User: The target is a glutaredoxin family protein from Macrococcus: MKELTLLVGNQCGLCNDAKIQIALAQEDADFAVHEININSDAALEEQYFMSIPVLLHNDVVIQEGHIDFVTILEYLSEN

The starting nanobody, numbered sequentially along its chain, is: QVQLQESGGGLVQAGGSLRLSCTTSGRIGGNWIMSWFRQAPGEEREFVGAIRLPGGRTYYADSVKGRFTISRDNAKNTFYLQMNSLKTEDTAVYYCAAVEKHNGHVKYPKGYWGQGTQVTVSS

Computed backbone of the complex, before any changes:
Amino acid sequence: MKELTLLVGNQCGLCNDAKIQIALAQEDADFAVHEININSDAALEEQYFMSIPVLLHNDVVIQEGHIDFVTILEYLSEN
Amino acid sequence: QVQLQESGGGLVQAGGSLRLSCTTSGRIGGNWIMSWFRQAPGEEREFVGAIRLPGGRTYYADSVKGRFTISRDNAKNTFYLQMNSLKTEDTAVYYCAAVEKHNGHVKYPKGYWGQGTQVTVSS
């Protein structure tokens, strides 16, 4: 089972939408998501402050900002 | 093989309404997610909403909740996006997308996409 990482933050207008998209994808694919709040880590905050939410797999960015379940499923089918 | 074709786009004033249609070719049976996305110039593609089959459970982006409604006409193989209380920020090309759910298989489903239809909301 693949594990993905979702980077979120305290001021994140698109993070709720990203969680909805992940839930949609999880209805049709078997993967887990680990959520990290970037505000707890200065290096992550500096790198991703303007990009959140960010969905990662093994340090590869799948999507950022507007995350959608179709792209998640396509990524998993290819990787 | 499913082909999707959107229709119903056009120019509408802010506060107005518009109804988009997505007509499917081929079989859209019980295990599908039908969805709407949109993309404005210079922006990334944004999820708008979806309807899961069977059961008809719907999902909406926060930006459109309460204003947009997805529905289906089973007799016509057609899915609709009813857009009310339109805003200038709703201006975009709207795409219909379909994903076939696998019946217990480990394989990951792929999406089918229409060509898009332009919606322009003027102030």

Model: All structures and outcomes discussed here are computed predictions, and none is an experimental measurement.

User: The first round is V99→W in the binder's CDR3, where valine rests against target F69. What happens?

Model: The design ranks better and becomes the current lead. W99 keeps target F69 and also reaches V70, so it probably covers more of that hydrophobic patch. Other CDR3 contacts shift too. Binder K101 gains a salt bridge to target D28, binder V106 meets the same aspartate, and binder P109 meets target S77, while binder Y108 leaves target A29, L76 and S77.

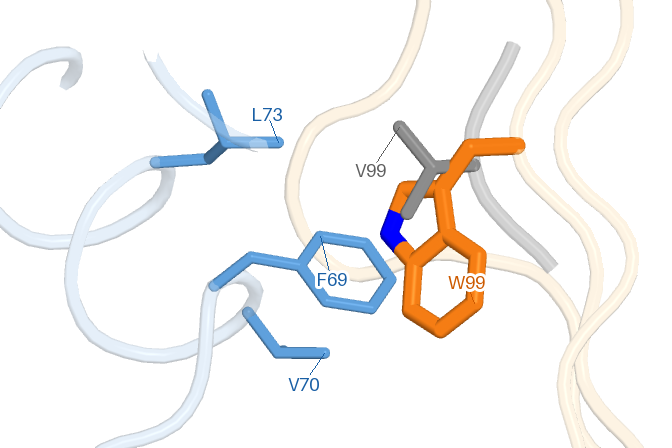
V99→W, with the old side chain in gray, the new one in orange, and target F69, V70 and L73 in blue. Each close-up shows one of several predicted models, with close polar atoms joined by dashes; a bond that most other predictions lack is treated as absent in the text.

User: In CDR2, R52 lies against target E27 and forms salt bridges with both E27 and D28. What does R52→K do?

Model: The modelled interface deteriorates. Lysine still pairs with target E27 but loses D28. Its single amine probably cannot span the neighbouring carboxylates as arginine's broad guanidinium group does.

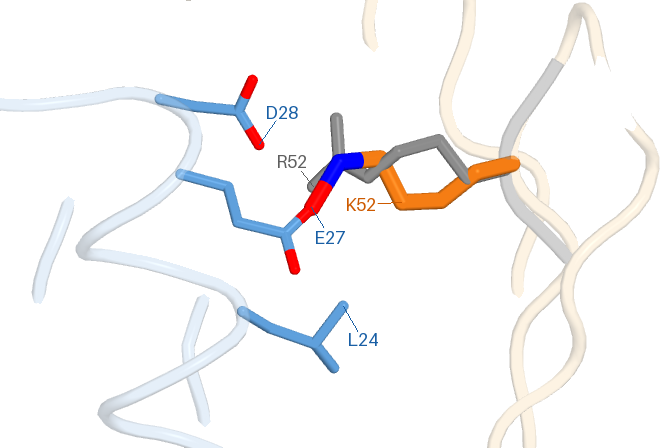
R52→K beside target L24, E27 and D28.

User: And R52→F, putting an aromatic ring in place of that bridging arginine?

Model: It underperforms in silico, so R52 stays. Phenylalanine touches target L24 and E27 but cannot form salt bridges. Binder Y59 also loses its hydrogen bond to target E27, and binder K101 and V106 let go of target D28. New contacts elsewhere, including binder W99 with target D28 and L73, apparently do not make up for the lost charge pairing.

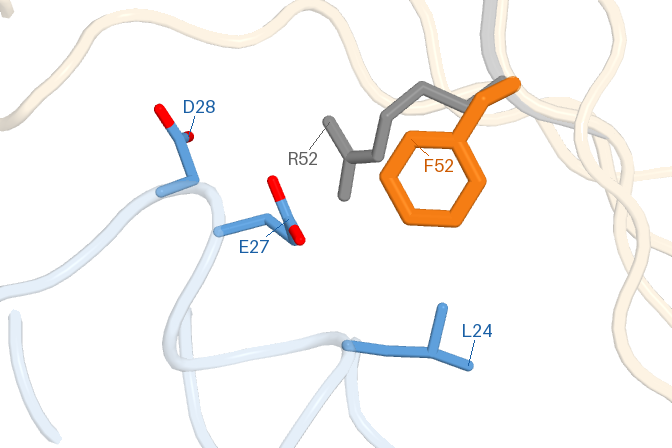
R52→F with target L24, E27 and D28.

User: E100 in CDR3 has no stable contact with the target. How does E100→L fare?

Model: The predicted effect is positive, and L100 joins W99 in the current lead. Leucine makes no stable contact either, so direct interactions do not explain the gain. Removing a negative charge may help against this acidic target, or leucine may suit the loop's conformation.

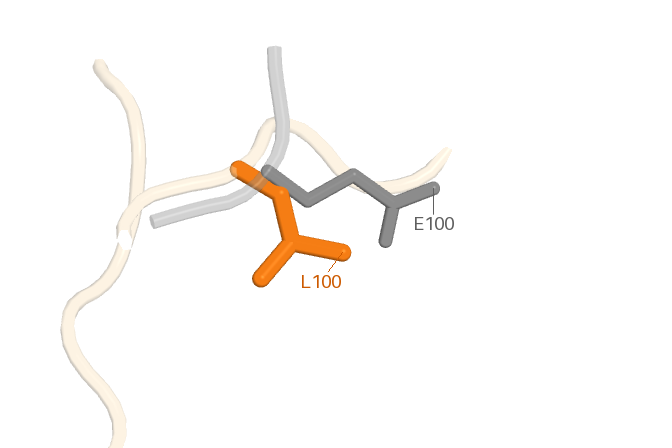
E100→L, with no target residue near enough to show.

User: What about R57→Y in CDR2, where arginine only grazes target E27?

Model: That ranks far worse. Tyrosine finds no lasting partner, although binder R52 gains a hydrogen bond to the backbone of target L24. Losing a positive charge near the target's acidic residues may matter, but the contacts hardly account for so large a drop.

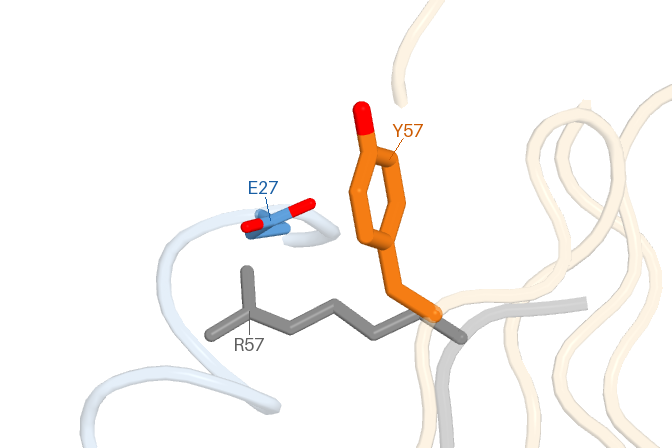
R57→Y near target E27.

User: Binder W99 sits against target F69 and V70. What follows from W99→A?

Model: The modelled interface deteriorates sharply. Alanine retains target F69 but no longer reaches V70. A lone methyl group probably leaves too much empty space over this hydrophobic patch.

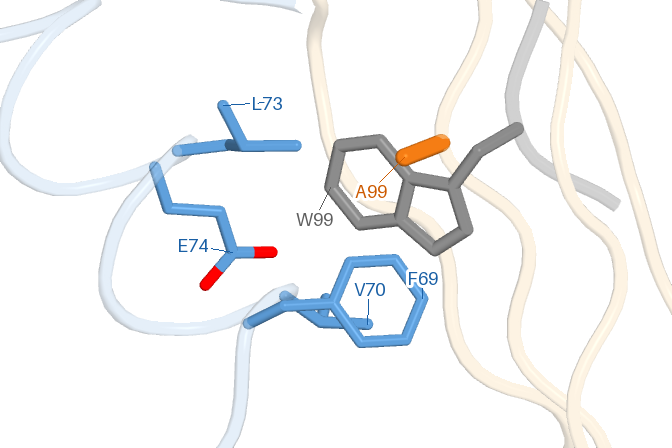
W99→A with target F69, V70, L73 and E74.

User: N31 in CDR1 makes only a glancing contact with target D28. How does N31→Y compare with the current lead?

Model: It underperforms by a wide margin in silico. Tyrosine holds no steady contact with the target, and the contacts offer little explanation. The bulky ring may disturb a CDR1 conformation that asparagine supports.

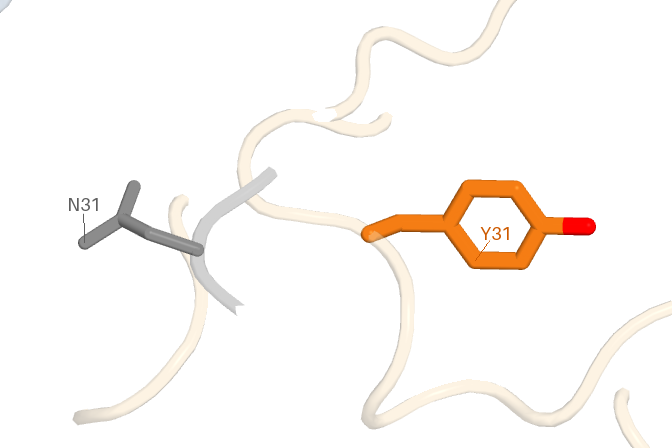
N31→Y, with the old binder overlaid on the new pose and no target residue close enough to draw.

User: Next door, binder W32 has no persistent target contact. What is the result of W32→Y?

Model: This substitution outperforms the current lead in silico and is carried forward with W99 and L100. Tyrosine does not engage the target either, so the cause is not evident from the contacts. A smaller, more polar ring might fit better among the binder's own loops.

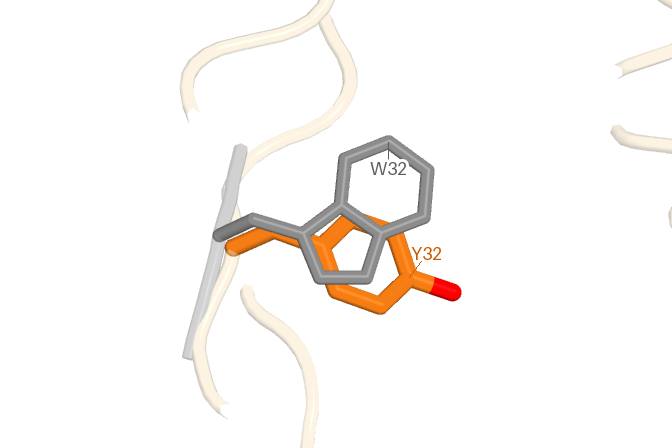
W32→Y, with no target residue in drawing range.

User: V106 in CDR3 leans on target D28. What does V106→Y bring?

Model: The predicted effect is negative. Tyrosine has no stable hold on the target, and binder K110 stops packing against target E74. The larger ring may not fit where valine does, displacing part of the loop.

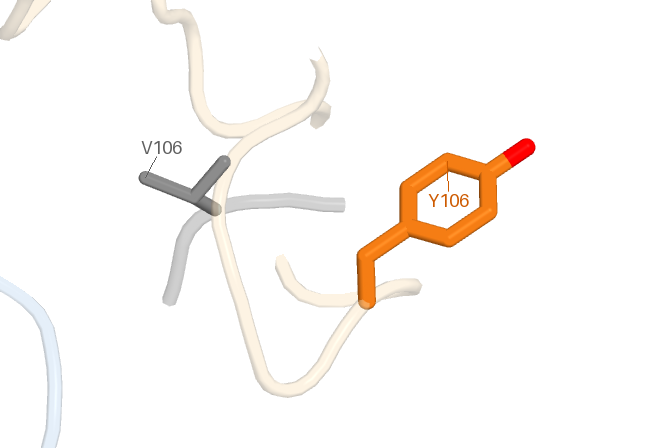
V106→Y, with the old binder superimposed on the new pose and no target residue near enough to show.

User: S35 in CDR1 touches target F69. What happens with S35→Y?

Model: The design ranks far worse. Tyrosine contacts target F69 and V70, but the binder's framework F37 loses both. Binder W99 gains target L73, while binder K101 loses its salt bridge to target D28. The new ring probably crowds an already filled site and pushes F37 off its partners.

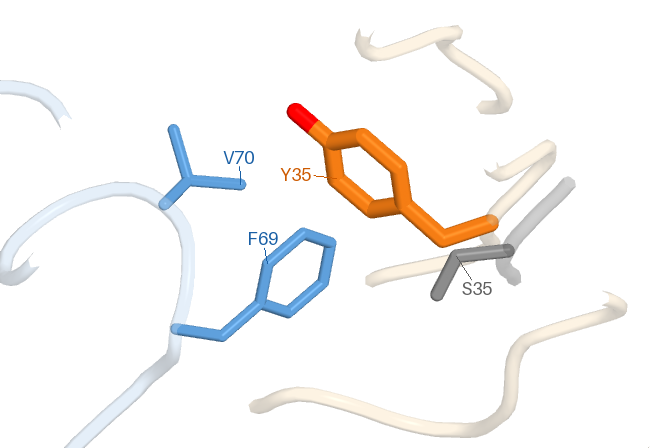
S35→Y against target F69 and V70.

User: Back at binder R52, with its salt bridges to target E27 and D28, what about R52→Y?

Model: The predicted effect is strongly negative. Tyrosine lies against target E27 with neither salt bridge, and binder V106 picks up target L73. Lysine, phenylalanine and tyrosine all fall short here, which suggests that the position needs to pair with both acids at once.

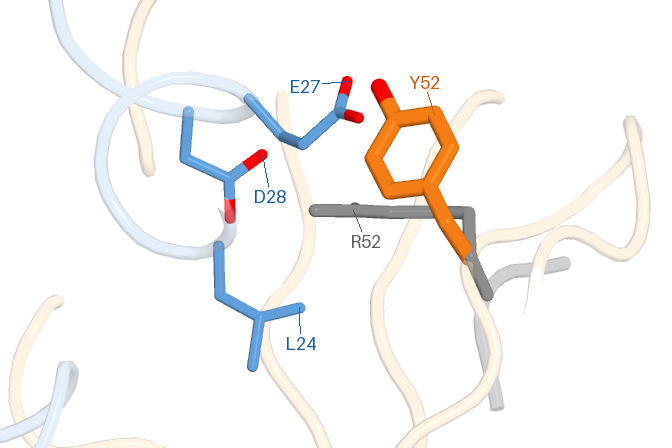
R52→Y alongside target L24, E27 and D28.

User: P109 in CDR3 now nestles against target L73, E74 and S77. How does P109→S do?

Model: It ranks about the same, and the current lead keeps proline. Serine only brushes target S77, while binder W99 gains target L73 and E74. Binder V106 leaves target D28, and binder K101 loses its salt bridge and moves its hydrogen bond from the backbone of target E27 to that of D28. The extra tryptophan packing may offset these losses.

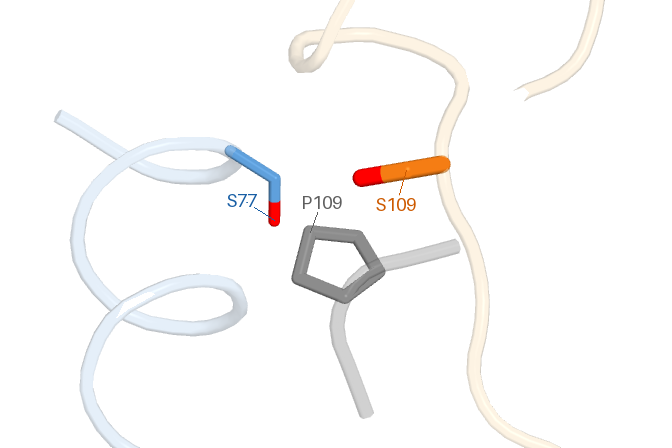
P109→S near target S77, with the old binder overlaid on the new pose.

User: And P109→E, at that same spot against target L73, E74 and S77?

Model: Here the modelled interface deteriorates. Glutamate makes no lasting contact, binder K101 loses its bonds to target E27 and D28, and binder K110 no longer packs against target E74. A negative charge is probably unwelcome near these acids, and no compensating contacts appear as they do with serine.

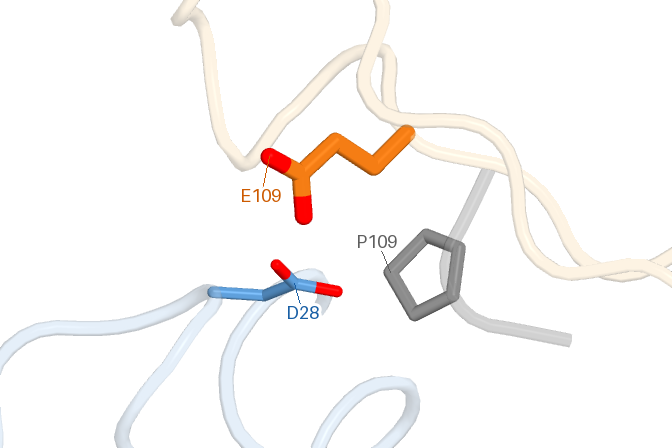
P109→E and target D28, with the old binder laid over the new pose.

User: K110 in CDR3 lies along target E74 and forms a salt bridge with it. What is the effect of K110→V?

Model: It ranks worse. Valine has no steady target contact. Binder K101 trades its bonds for a hydrogen bond to the backbone of target D28, binder V106 leaves that residue, and binder Y108 regains target A29 and L76. Losing the charge pair with target E74 is a likely cause, though the wider rearrangement may contribute.

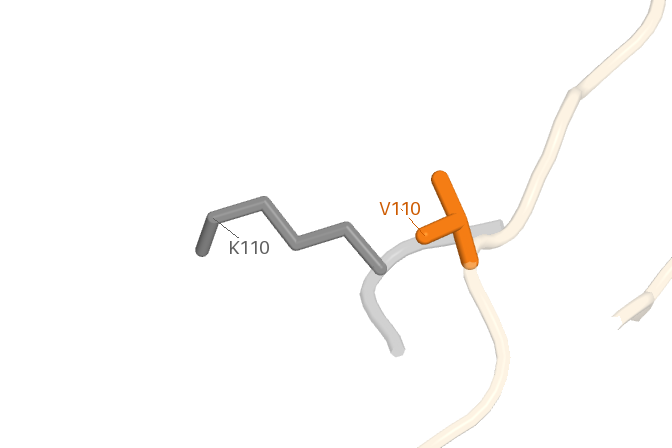
K110→V, with the old binder placed on the new pose and no target residue close enough to draw.

User: I33 in CDR1 contacts target L24 and F69. What comes of I33→V?

Model: The predicted effect is neutral, so I33 stays. Valine loses target L24 and only skims D28 and F69. The packing supplied by isoleucine's extra carbon seems to count for little.

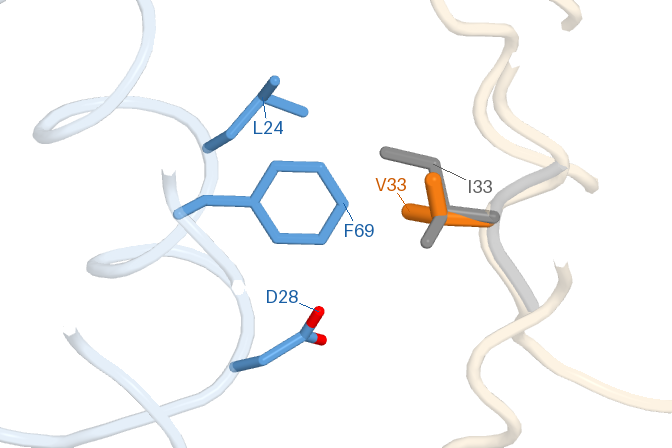
I33→V with target L24, D28 and F69.

User: How about W99→R, replacing the binder's tryptophan over target F69 and V70?

Model: It performs on a par with the current lead in silico and is not adopted. Arginine packs against target F69, V70 and L73. Binder Y108 returns to target A29, L76 and S77, while binder K101 loses its salt bridge, binder V106 leaves target D28 and binder P109 leaves target L73. Arginine's long hydrocarbon stem can plausibly stand in for the ring.

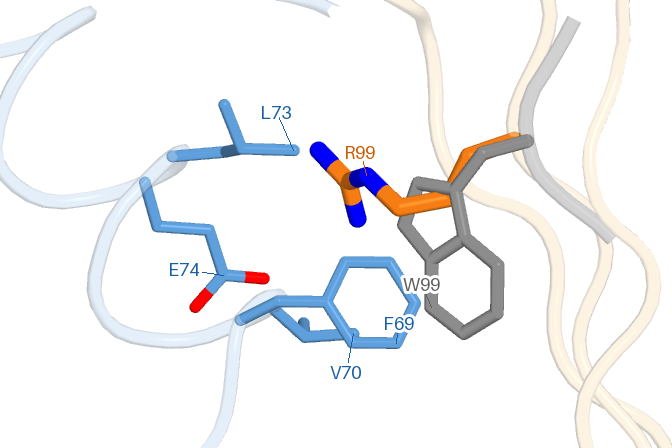
W99→R beside target F69, V70, L73 and E74.

User: Binder S35 sits next to target F69. What does S35→D do?

Model: It ranks far worse. The prediction settles on no reliable arrangement of the complex, so there are no new contacts to interpret. One plausible reason is the cost of burying a carboxylate against a phenyl ring.

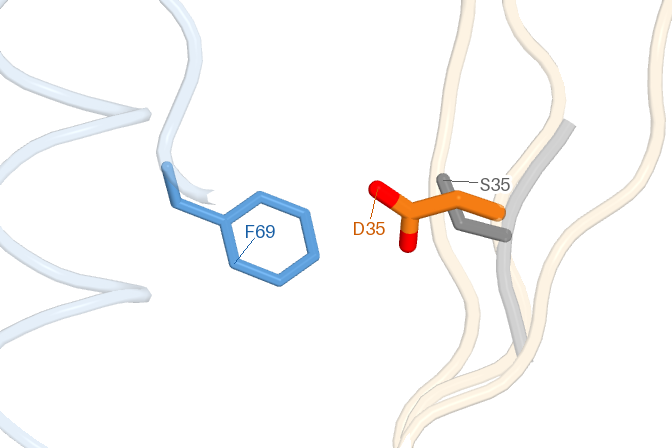
S35→D with target F69.

User: W99→V restores the starting residue where the binder's tryptophan covers target F69 and V70. How does that compare?

Model: The ranking is essentially unchanged, and the current lead retains W99. Valine touches only target F69, and binder P109 loses target E74. Tryptophan's advantage in the first round thus seems to depend on context, fading once L100 and Y32 are present. Valine and alanine both miss target V70, so alanine's large penalty more likely reflects too little bulk than the loss of that contact.

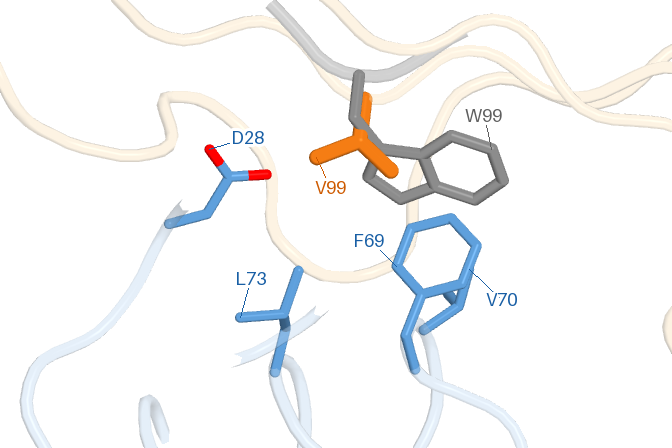
W99→V with target D28, F69, V70 and L73.

User: Which design is best overall?

Model: The one combining V99→W, E100→L and W32→Y. It ranks far better than the starting nanobody, and its interface is predicted with confidence.

Its sequence is: QVQLQESGGGLVQAGGSLRLSCTTSGRIGGNYIMSWFRQAPGEEREFVGAIRLPGGRTYYADSVKGRFTISRDNAKNTFYLQMNSLKTEDTAVYYCAAWLKHNGHVKYPKGYWGQGTQVTVSS

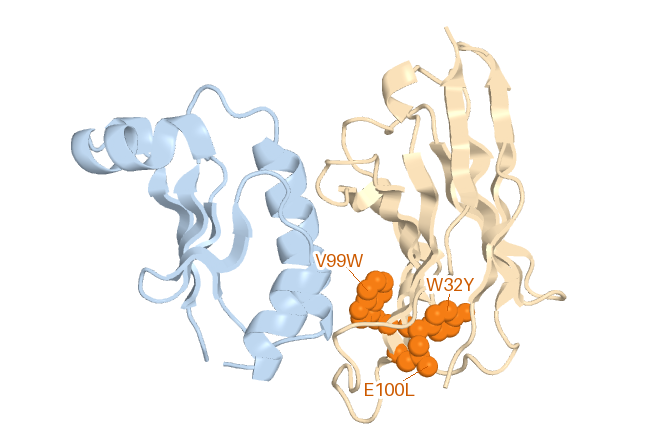
The final complex, with the target in pale blue, the binder in pale orange and the side chains changed by W32→Y, V99→W and E100→L as orange spheres.

User: What does this target want from a binder?

Model: The predictions favor a hydrophobic centre flanked by positive charges. Target F69 and V70 form that centre, covered between them by binder I33, S35, F37, F47, W99 and W113. Binder position 99 appears to need more bulk than alanine, with tryptophan, arginine and valine comparable in the final background. Position 35 does best with small, uncharged serine, and position 33 tolerates valine.

Around the centre, the predictions favor arginine at binder position 52 to span target E27 and D28, lysine at binder position 110 for target E74, and compact valine at binder position 106. The salt bridge from binder K101 to target D28 looks more dispensable, since some variants lose it without penalty. Binder R45 with target D68 and T71, binder Y59 with target E27, and binder D62 with target N16 and D17 add polar contacts, though no substitution tests them.

Binder residues with little or no target contact matter too: the predictions prefer Y32 and L100, and favor keeping N31 and R57. They argue against acidic side chains at binder positions 35, 100 and 109, alanine at 99, aromatic rings at 52, and tyrosine at 31, 35, 57 or 106.